The target is the bacterial ribosomal silencing factor RsfS.

Target sequence: MHCLTTEKSHLAINSKERVQSCIDACHSRNALDVVALDISGLTTIADYFIICSGTSEIQMRAVAEAVEDVFDKEKLPCRREGTGKWLLVDGGDVIIHIFHEDTRRFYELEKLWADAKVMGD

Starting minibinder sequence: SSEKKEEEEFIEKMADKLEKAAEKGDVKELKKLLKELENNPKFSARFFILLLTRFLRRLRKYGGKVREEYYEVMEEFLEDMKEKKEKEEKQ

Co-folded model of the target and the binder:
Amino acid sequence: MHCLTTEKSHLAINSKERVQSCIDACHSRNALDVVALDISGLTTIADYFIICSGTSEIQMRAVAEAVEDVFDKEKLPCRREGTGKWLLVDGGDVIIHIFHEDTRRFYELEKLWADAKVMGD
Amino acid sequence: SSEKKEEEEFIEKMADKLEKAAEKGDVKELKKLLKELENNPKFSARFFILLLTRFLRRLRKYGGKVREEYYEVMEEFLEDMKEKKEKEEKQ
């Protein structure tokens, strides 16, 4: 009982702290327009989205690598998917979308989830 | 709300169709489904990101060859959407 309660509290706190660490990782590689959204309760796919962009495929991969390091340091699994126009780092309850800036500018990020809480703003 | 529930159900249904096309290696069906999506009045950036996330998760079951083919199709689709939006904004 006590161990289970502690683990659930730890996982919940780590998820929010992990989102901030992922935001910081994105910024460390100069990702553009970093937006983090709390989408828990709005969809079943994840609890948090982080959406950002890069100016080149090389920079996008560098951003993905920095985000993957956050998960690796916490010994948590994640998976990279996508192409040179769009990359996804899927950590389960936290998902990071990395767009090429040419693709990104046609999406209005502040309107993606009008009823979601923007984090890190 | 019932609108968000309907969106989730539609996204799951579309993701199922995309996965079935991927399972069969049916690139023509994948392109057809994406064109139907593009013309759907409910299509939005939010819808697309949710769908693409679910689709990419489902693609993990398949080998790299299948994934590369569908990444290429999706990249082409993204470029088409960008070109359409550029034309709309200039007019």

Every structure and every effect on binding described here comes from computation, not experiment.

How do F to Y at position 48 and Y to R at position 71 affect predicted affinity? The binder's F48 only grazes target Y107, while its Y71 hydrogen-bonds to target E81 and rests on G82 and T83.

Predicted affinity falls sharply, and the starting design remains the incumbent, the best design so far. The variant cannot be placed reliably on the target. Losing the ring at 71 may matter, but either mutation could be responsible.

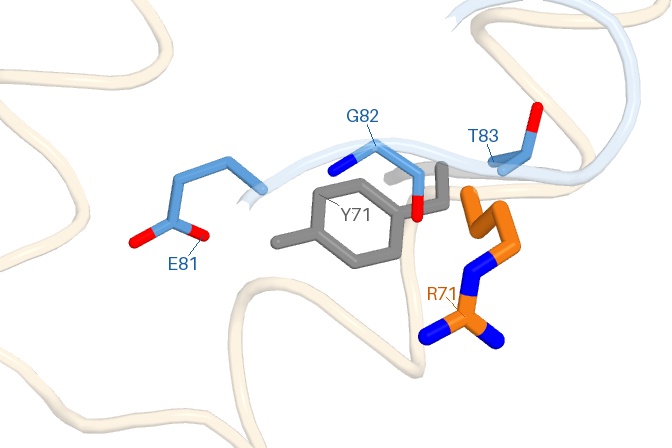
Y to R at position 71 near target E81, G82 and T83, with the variant laid onto the earlier pose, the old side chain gray, the new one orange and target residues blue. Each close-up shows one of several predicted models, with close polar atoms joined by dashes; some don't hold up in repeat predictions, and the text doesn't count them.

What is the verdict on G to S at position 64 with K to I at position 82? The binder's G64 has no stable contact, and its K82 lies against target F106.

The prediction is neutral, so the incumbent stays. S64 makes no lasting contact either, I82 meets target T103 instead, and binder K85 stops packing against F106. These rearranged contacts seem to offer no net advantage.

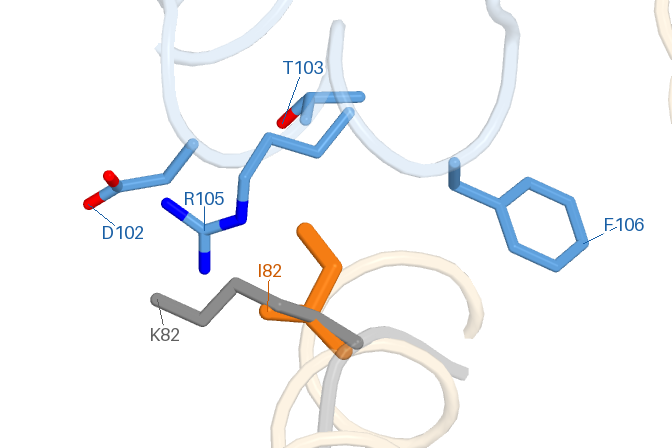
K to I at position 82, with target D102, T103, R105 and F106.

Is it true that R to V at position 57 with E to I at position 86 would favor binding over the incumbent? The binder's R57 hydrogen-bonds to the backbone of target I45 and G92 and forms a salt bridge with D90. Its E86 has no steady partner.

False; the pair is predicted to disfavor binding strongly and is dropped. No dependable pose emerges. Valine can supply neither arginine's charge nor its side-chain hydrogen bonds, a plausible cause, though this trial does not isolate it.

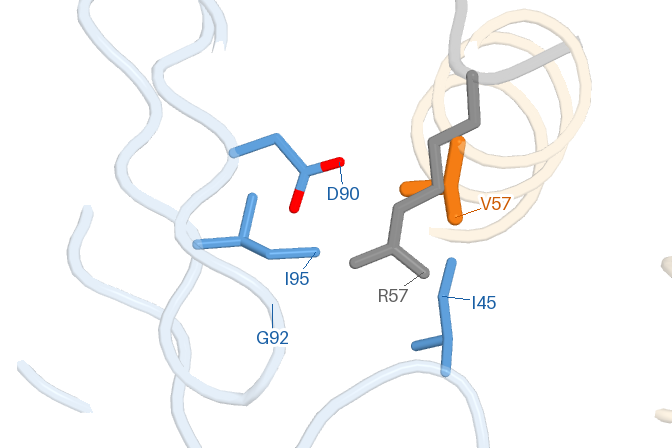
R to V at position 57, with target I45, D90, G92 and I95.

Is binding gained or reduced with A to P at position 45, Y to F at position 71 and K to I at position 82? The binder's A45 touches target Y107 and L112, Y71 contacts E81, G82 and T83, and K82 touches F106.

Predicted binding is gained, and this variant becomes the incumbent. P45 keeps L112, F71 gives up the E81 hydrogen bond and packs against G82 and W86, and I82 spans F106 and Y107. Binder I49 also reaches target W86 and L109, while binder E8 loses its hydrogen bond to T43. Better nonpolar coverage of the target's aromatic rings may explain the gain, but no single mutation can take the credit.

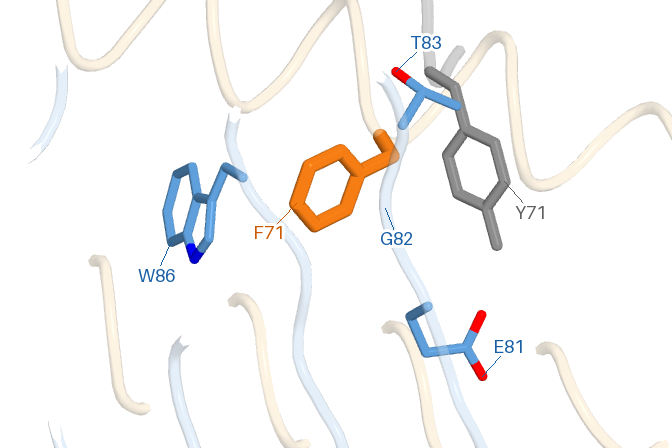
Y to F at position 71, with target E81, G82, T83 and W86.

What does E to K at position 86 do to affinity? The binder's E86 makes no consistent contact with the target.

Computed affinity increases, and K86 joins the incumbent. The lysine hydrogen-bonds to the backbone of target F106. It can donate to a backbone carbonyl, which glutamate cannot, and its positive charge probably suits the nearby target E108.

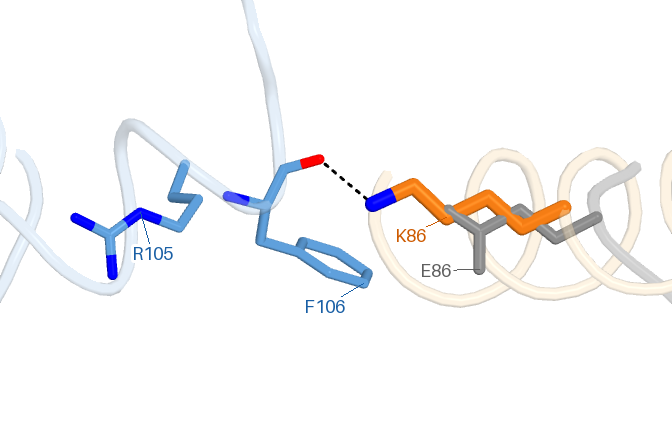
E to K at position 86, with target R105 and F106.

What verdict do E to M at position 79 and K to G at position 86 receive? The binder's E79 packs against target F106 and Y107 and hydrogen-bonds to Y107, while K86 bonds to the F106 backbone.

They are predicted to be detrimental, and neither is kept. M79 retains only packing with Y107, and G86 has no regular contact. Removing the helpful lysine is a likely cost, and glycine may also loosen the helix, though methionine's share is unknown.

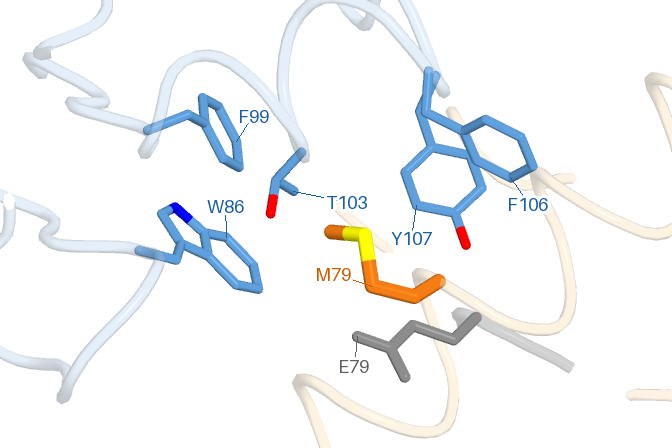
E to M at position 79, with target W86, F99, T103, F106 and Y107.

True or false: would L to I at position 52 with E to P at position 79 favor binding? The binder's L52 leans on target W86, and E79 contacts F106 and Y107.

False; the model expects weaker binding, and the incumbent stands. I52 loses W86, and P79 still touches both rings but without the hydrogen bond. Binder K86 also loses its bond to F106, and binder I49 leaves W113. Isoleucine's different branching may fit poorly, or proline may distort its helix.

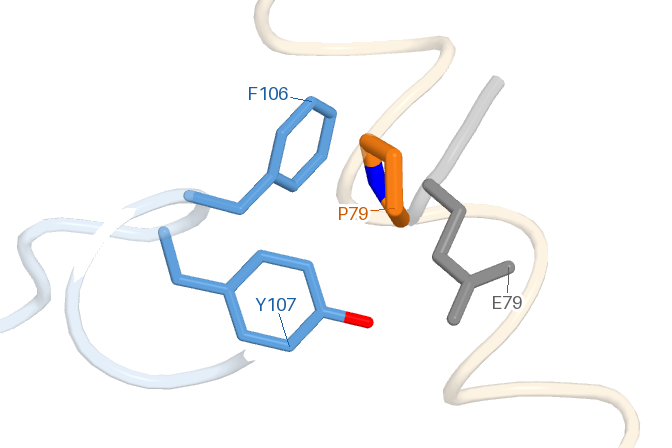
E to P at position 79, with target F106 and Y107.

Does binding rise or fall with R to G at position 60 and E to K at position 83? The binder's R60 forms a salt bridge with target D90 but also presses against the positively charged R79. Its E83 just brushes F106.

It rises in the prediction, and both mutations enter the incumbent. G60 hardly meets target R79, and K83 packs against F106, although binder E79 loses its hydrogen bond to Y107. Relief of charge repulsion, extra contact with F106, or both may outweigh the lost polar bonds.

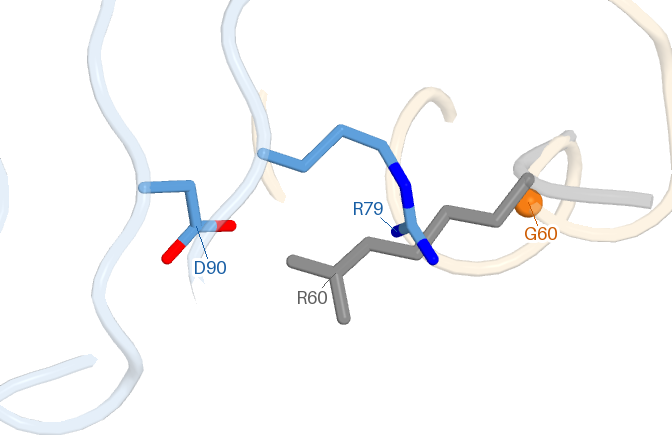
R to G at position 60, with target R79 and D90.

How does affinity respond to E to S at position 79 with I to V at position 82? The binder's E79 now touches target F106, and I82 covers F106 and Y107.

Modelled affinity drops steeply, so the pair is discarded. Neither S79 nor V82 holds a steady contact, and binder R67 stops packing against target R79. Shortening two neighboring side chains together may leave too little surface to hold the aromatic patch.

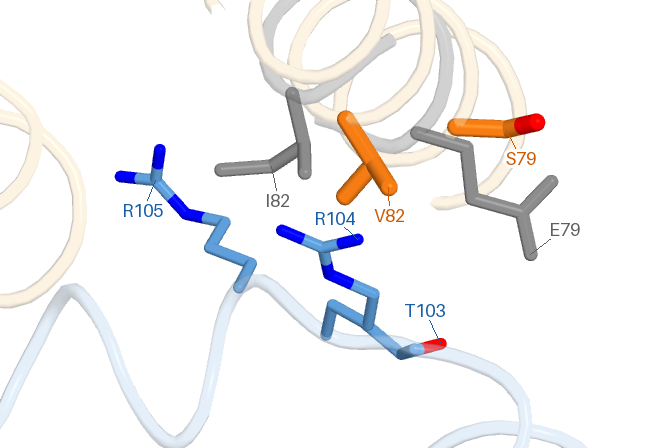
I to V at position 82 and E to S at position 79, with the old binder laid onto the new pose and target T103, R104 and R105 drawn.

What is the verdict on R to P at position 67? The binder's R67 forms a salt bridge with target E81 and lies against R79, despite their like charges.

It is strongly detrimental in the model and is not adopted. P67 has no persistent contact, and binder E68 loses target T83. New hydrogen bonds from the binder's G60 backbone to R79 and from its E75 to T83 do not compensate. The lost salt bridge and proline's strain on the helix could both contribute.

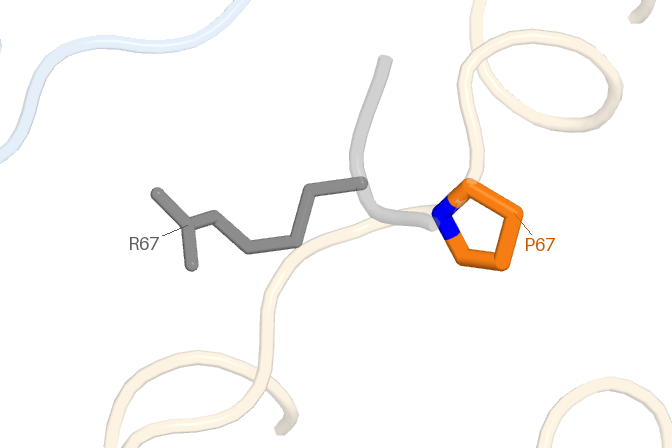
R to P at position 67, with the old binder laid onto the new pose and no target residue close enough to draw.

Is it true that E to L at position 75 with I to V at position 82 would favor binding? The binder's E75 rests on target W86, and I82 on F106 and Y107.

False; predicted binding weakens, leaving the incumbent in place. L75 and V82 keep the same partners, and binder E72 picks up target T83, so the contacts do not explain the decline. Valine may simply fill the space less well, but the leucine could also be at fault.

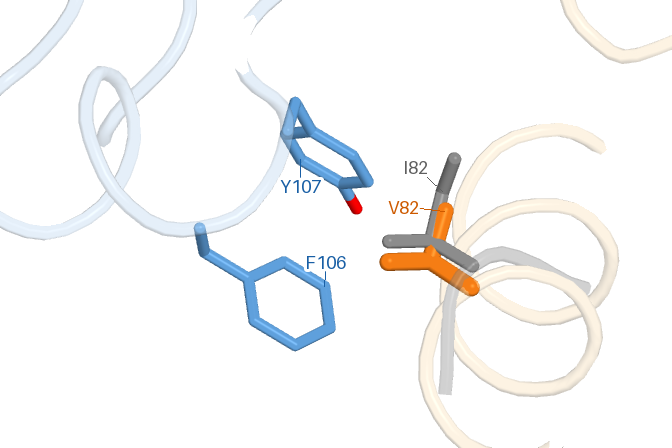
I to V at position 82, with target F106 and Y107.

Is binding gained or reduced with R to L at position 54 and E to L at position 75? The binder's R54 packs against target I45, and E75 against W86.

The prediction is reduced binding, and neither mutation carries forward. L75 stays on W86, but L54 falls out of contact and binder L52 loses W86. Binder K4 trades packing with T43 for a hydrogen bond to the G41 backbone. Leucine may lack the reach needed at 54, though L75 has now appeared in two weaker variants.

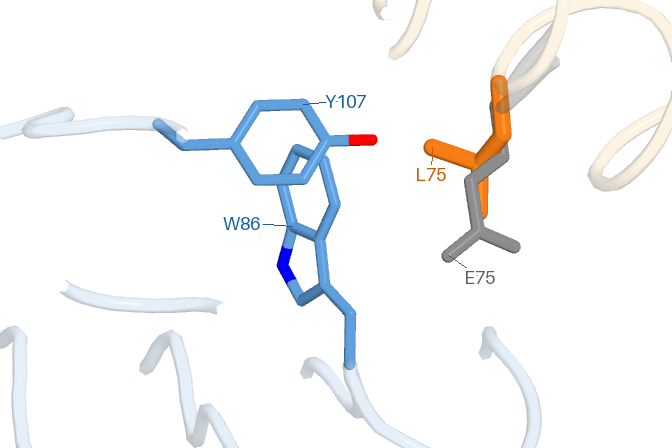
E to L at position 75, with target W86 and Y107.

What happens to affinity with R to T at position 57 and F to L at position 71? The binder's R57 ties together target I45, G92 and D90, while F71 sits on G82 and W86.

Predicted affinity decreases greatly, and the incumbent is unchanged. The binder shifts, with T57 touching D90 and making a backbone hydrogen bond with target R79, and L71 touching G82 and T83 but not W86. Both replacements tried at 57 lose arginine's reach and charge, which suggests an anchoring role, although each comes with another mutation.

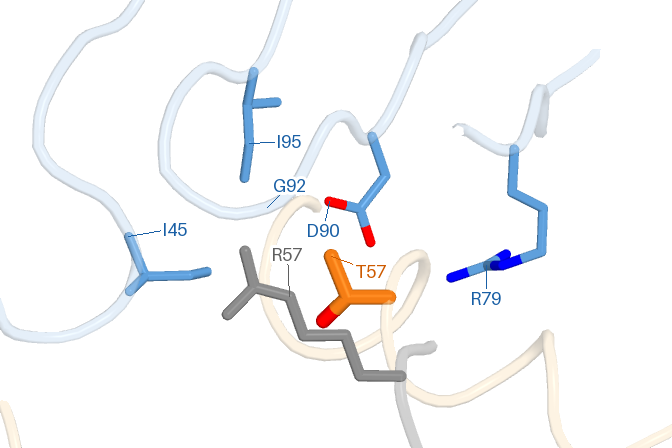
R to T at position 57, with target I45, R79, D90, G92 and I95.

What is the verdict on R to N at position 46 with L to H at position 78? The binder's R46 lies along target L112 and W113 and forms a salt bridge with D115. Its L78 nestles against W86 and Y107.

The computed effect is highly detrimental, so both are set aside. In a shifted pose, N46 keeps L112 and makes a backbone-to-backbone hydrogen bond with Y107, while H78 packs against and hydrogen-bonds to Y107. These bonds apparently cannot replace the salt bridge and the packing against both tryptophans.

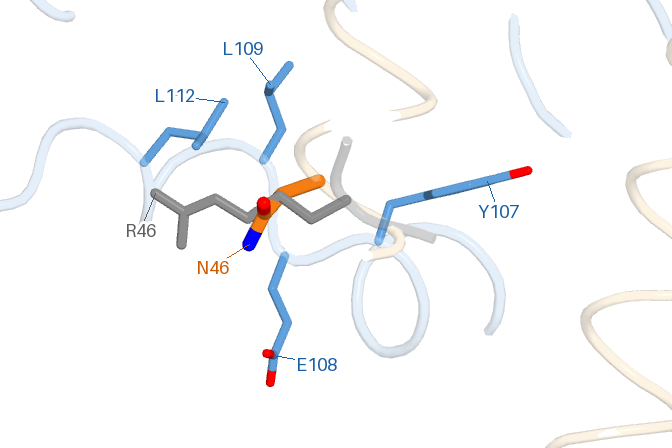
R to N at position 46, with the old binder laid onto the new pose and target Y107, E108, L109 and L112 drawn.

True or false: would E to S at position 79 alone favor binding? The binder's E79 packs against target F106.

False; predicted binding is essentially unaffected, and the incumbent keeps E79. S79 still touches F106, and binder E75 gains a backbone hydrogen bond with Y107. The earlier steep loss with this serine therefore seems to depend on V82, alone or in combination.

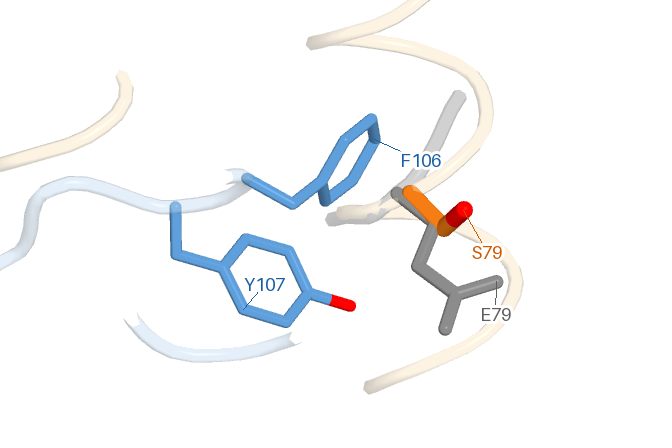
E to S at position 79, with target F106 and Y107.

Is binding gained or reduced with R to H at position 46? The binder's R46 contacts target L112 and W113 and pairs with D115.

Modelled binding is greatly reduced, and the incumbent holds. H46 still touches L112 and W113, but the salt bridge disappears and the pose moves, taking binder P45 off L112 and binder I49 off target W86. Like asparagine, histidine is shorter and largely uncharged, so the link to D115 probably helps fix the binder's position.

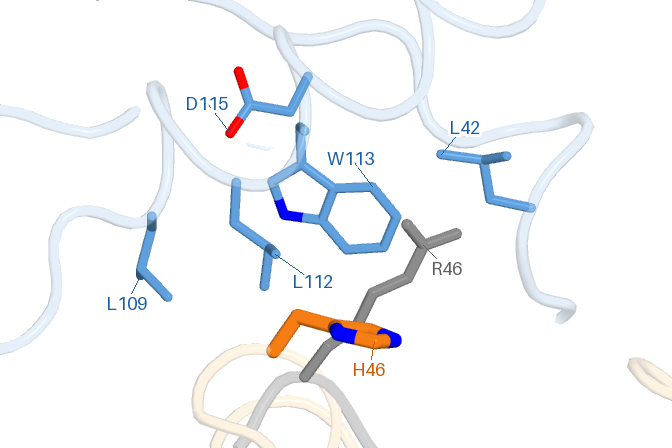
R to H at position 46, with target L42, L109, L112, W113 and D115.

Which design is best overall? It is the incumbent carrying P45, G60, F71, I82, K83 and K86, which has a confidently modelled interface and is predicted to bind far better than the start.

Final sequence: SSEKKEEEEFIEKMADKLEKAAEKGDVKELKKLLKELENNPKFSPRFFILLLTRFLRRLGKYGGKVREEYFEVMEEFLEDMIKKKKKEEKQ

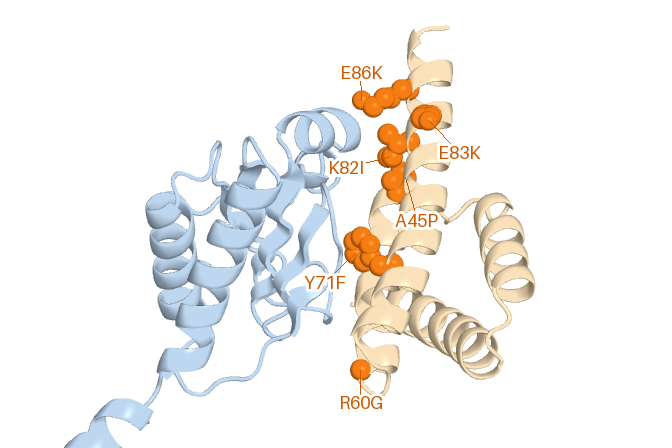
The final complex, with the target pale blue, the binder pale orange and side chains that differ from the start shown as orange spheres.

What does RsfS want from a binder? The predictions favor long, positive side chains facing its acidic residues, with binder R46 at target D115, R57 at D90 and the neighboring backbone, and R67 at E81. Lysine suits binder position 86, bonding to the F106 backbone and, in the final model, pairing with E108.

The predictions also favor nonpolar cover for the target's aromatic rings. Binder I49, L52, F71 and L78 surround target W86, L50 meets W113, and I82 covers F106 and Y107, with K83 alongside. Binder position 79 tolerates serine, and position 60 can do without arginine beside target R79.

They argue against replacing the anchoring arginines with shorter residues or putting proline within the helix at 67. Less certainly, since these mutations come only in pairs, they discourage proline at 79, valine at 82, leucine at 75 and giving up the ring at 71.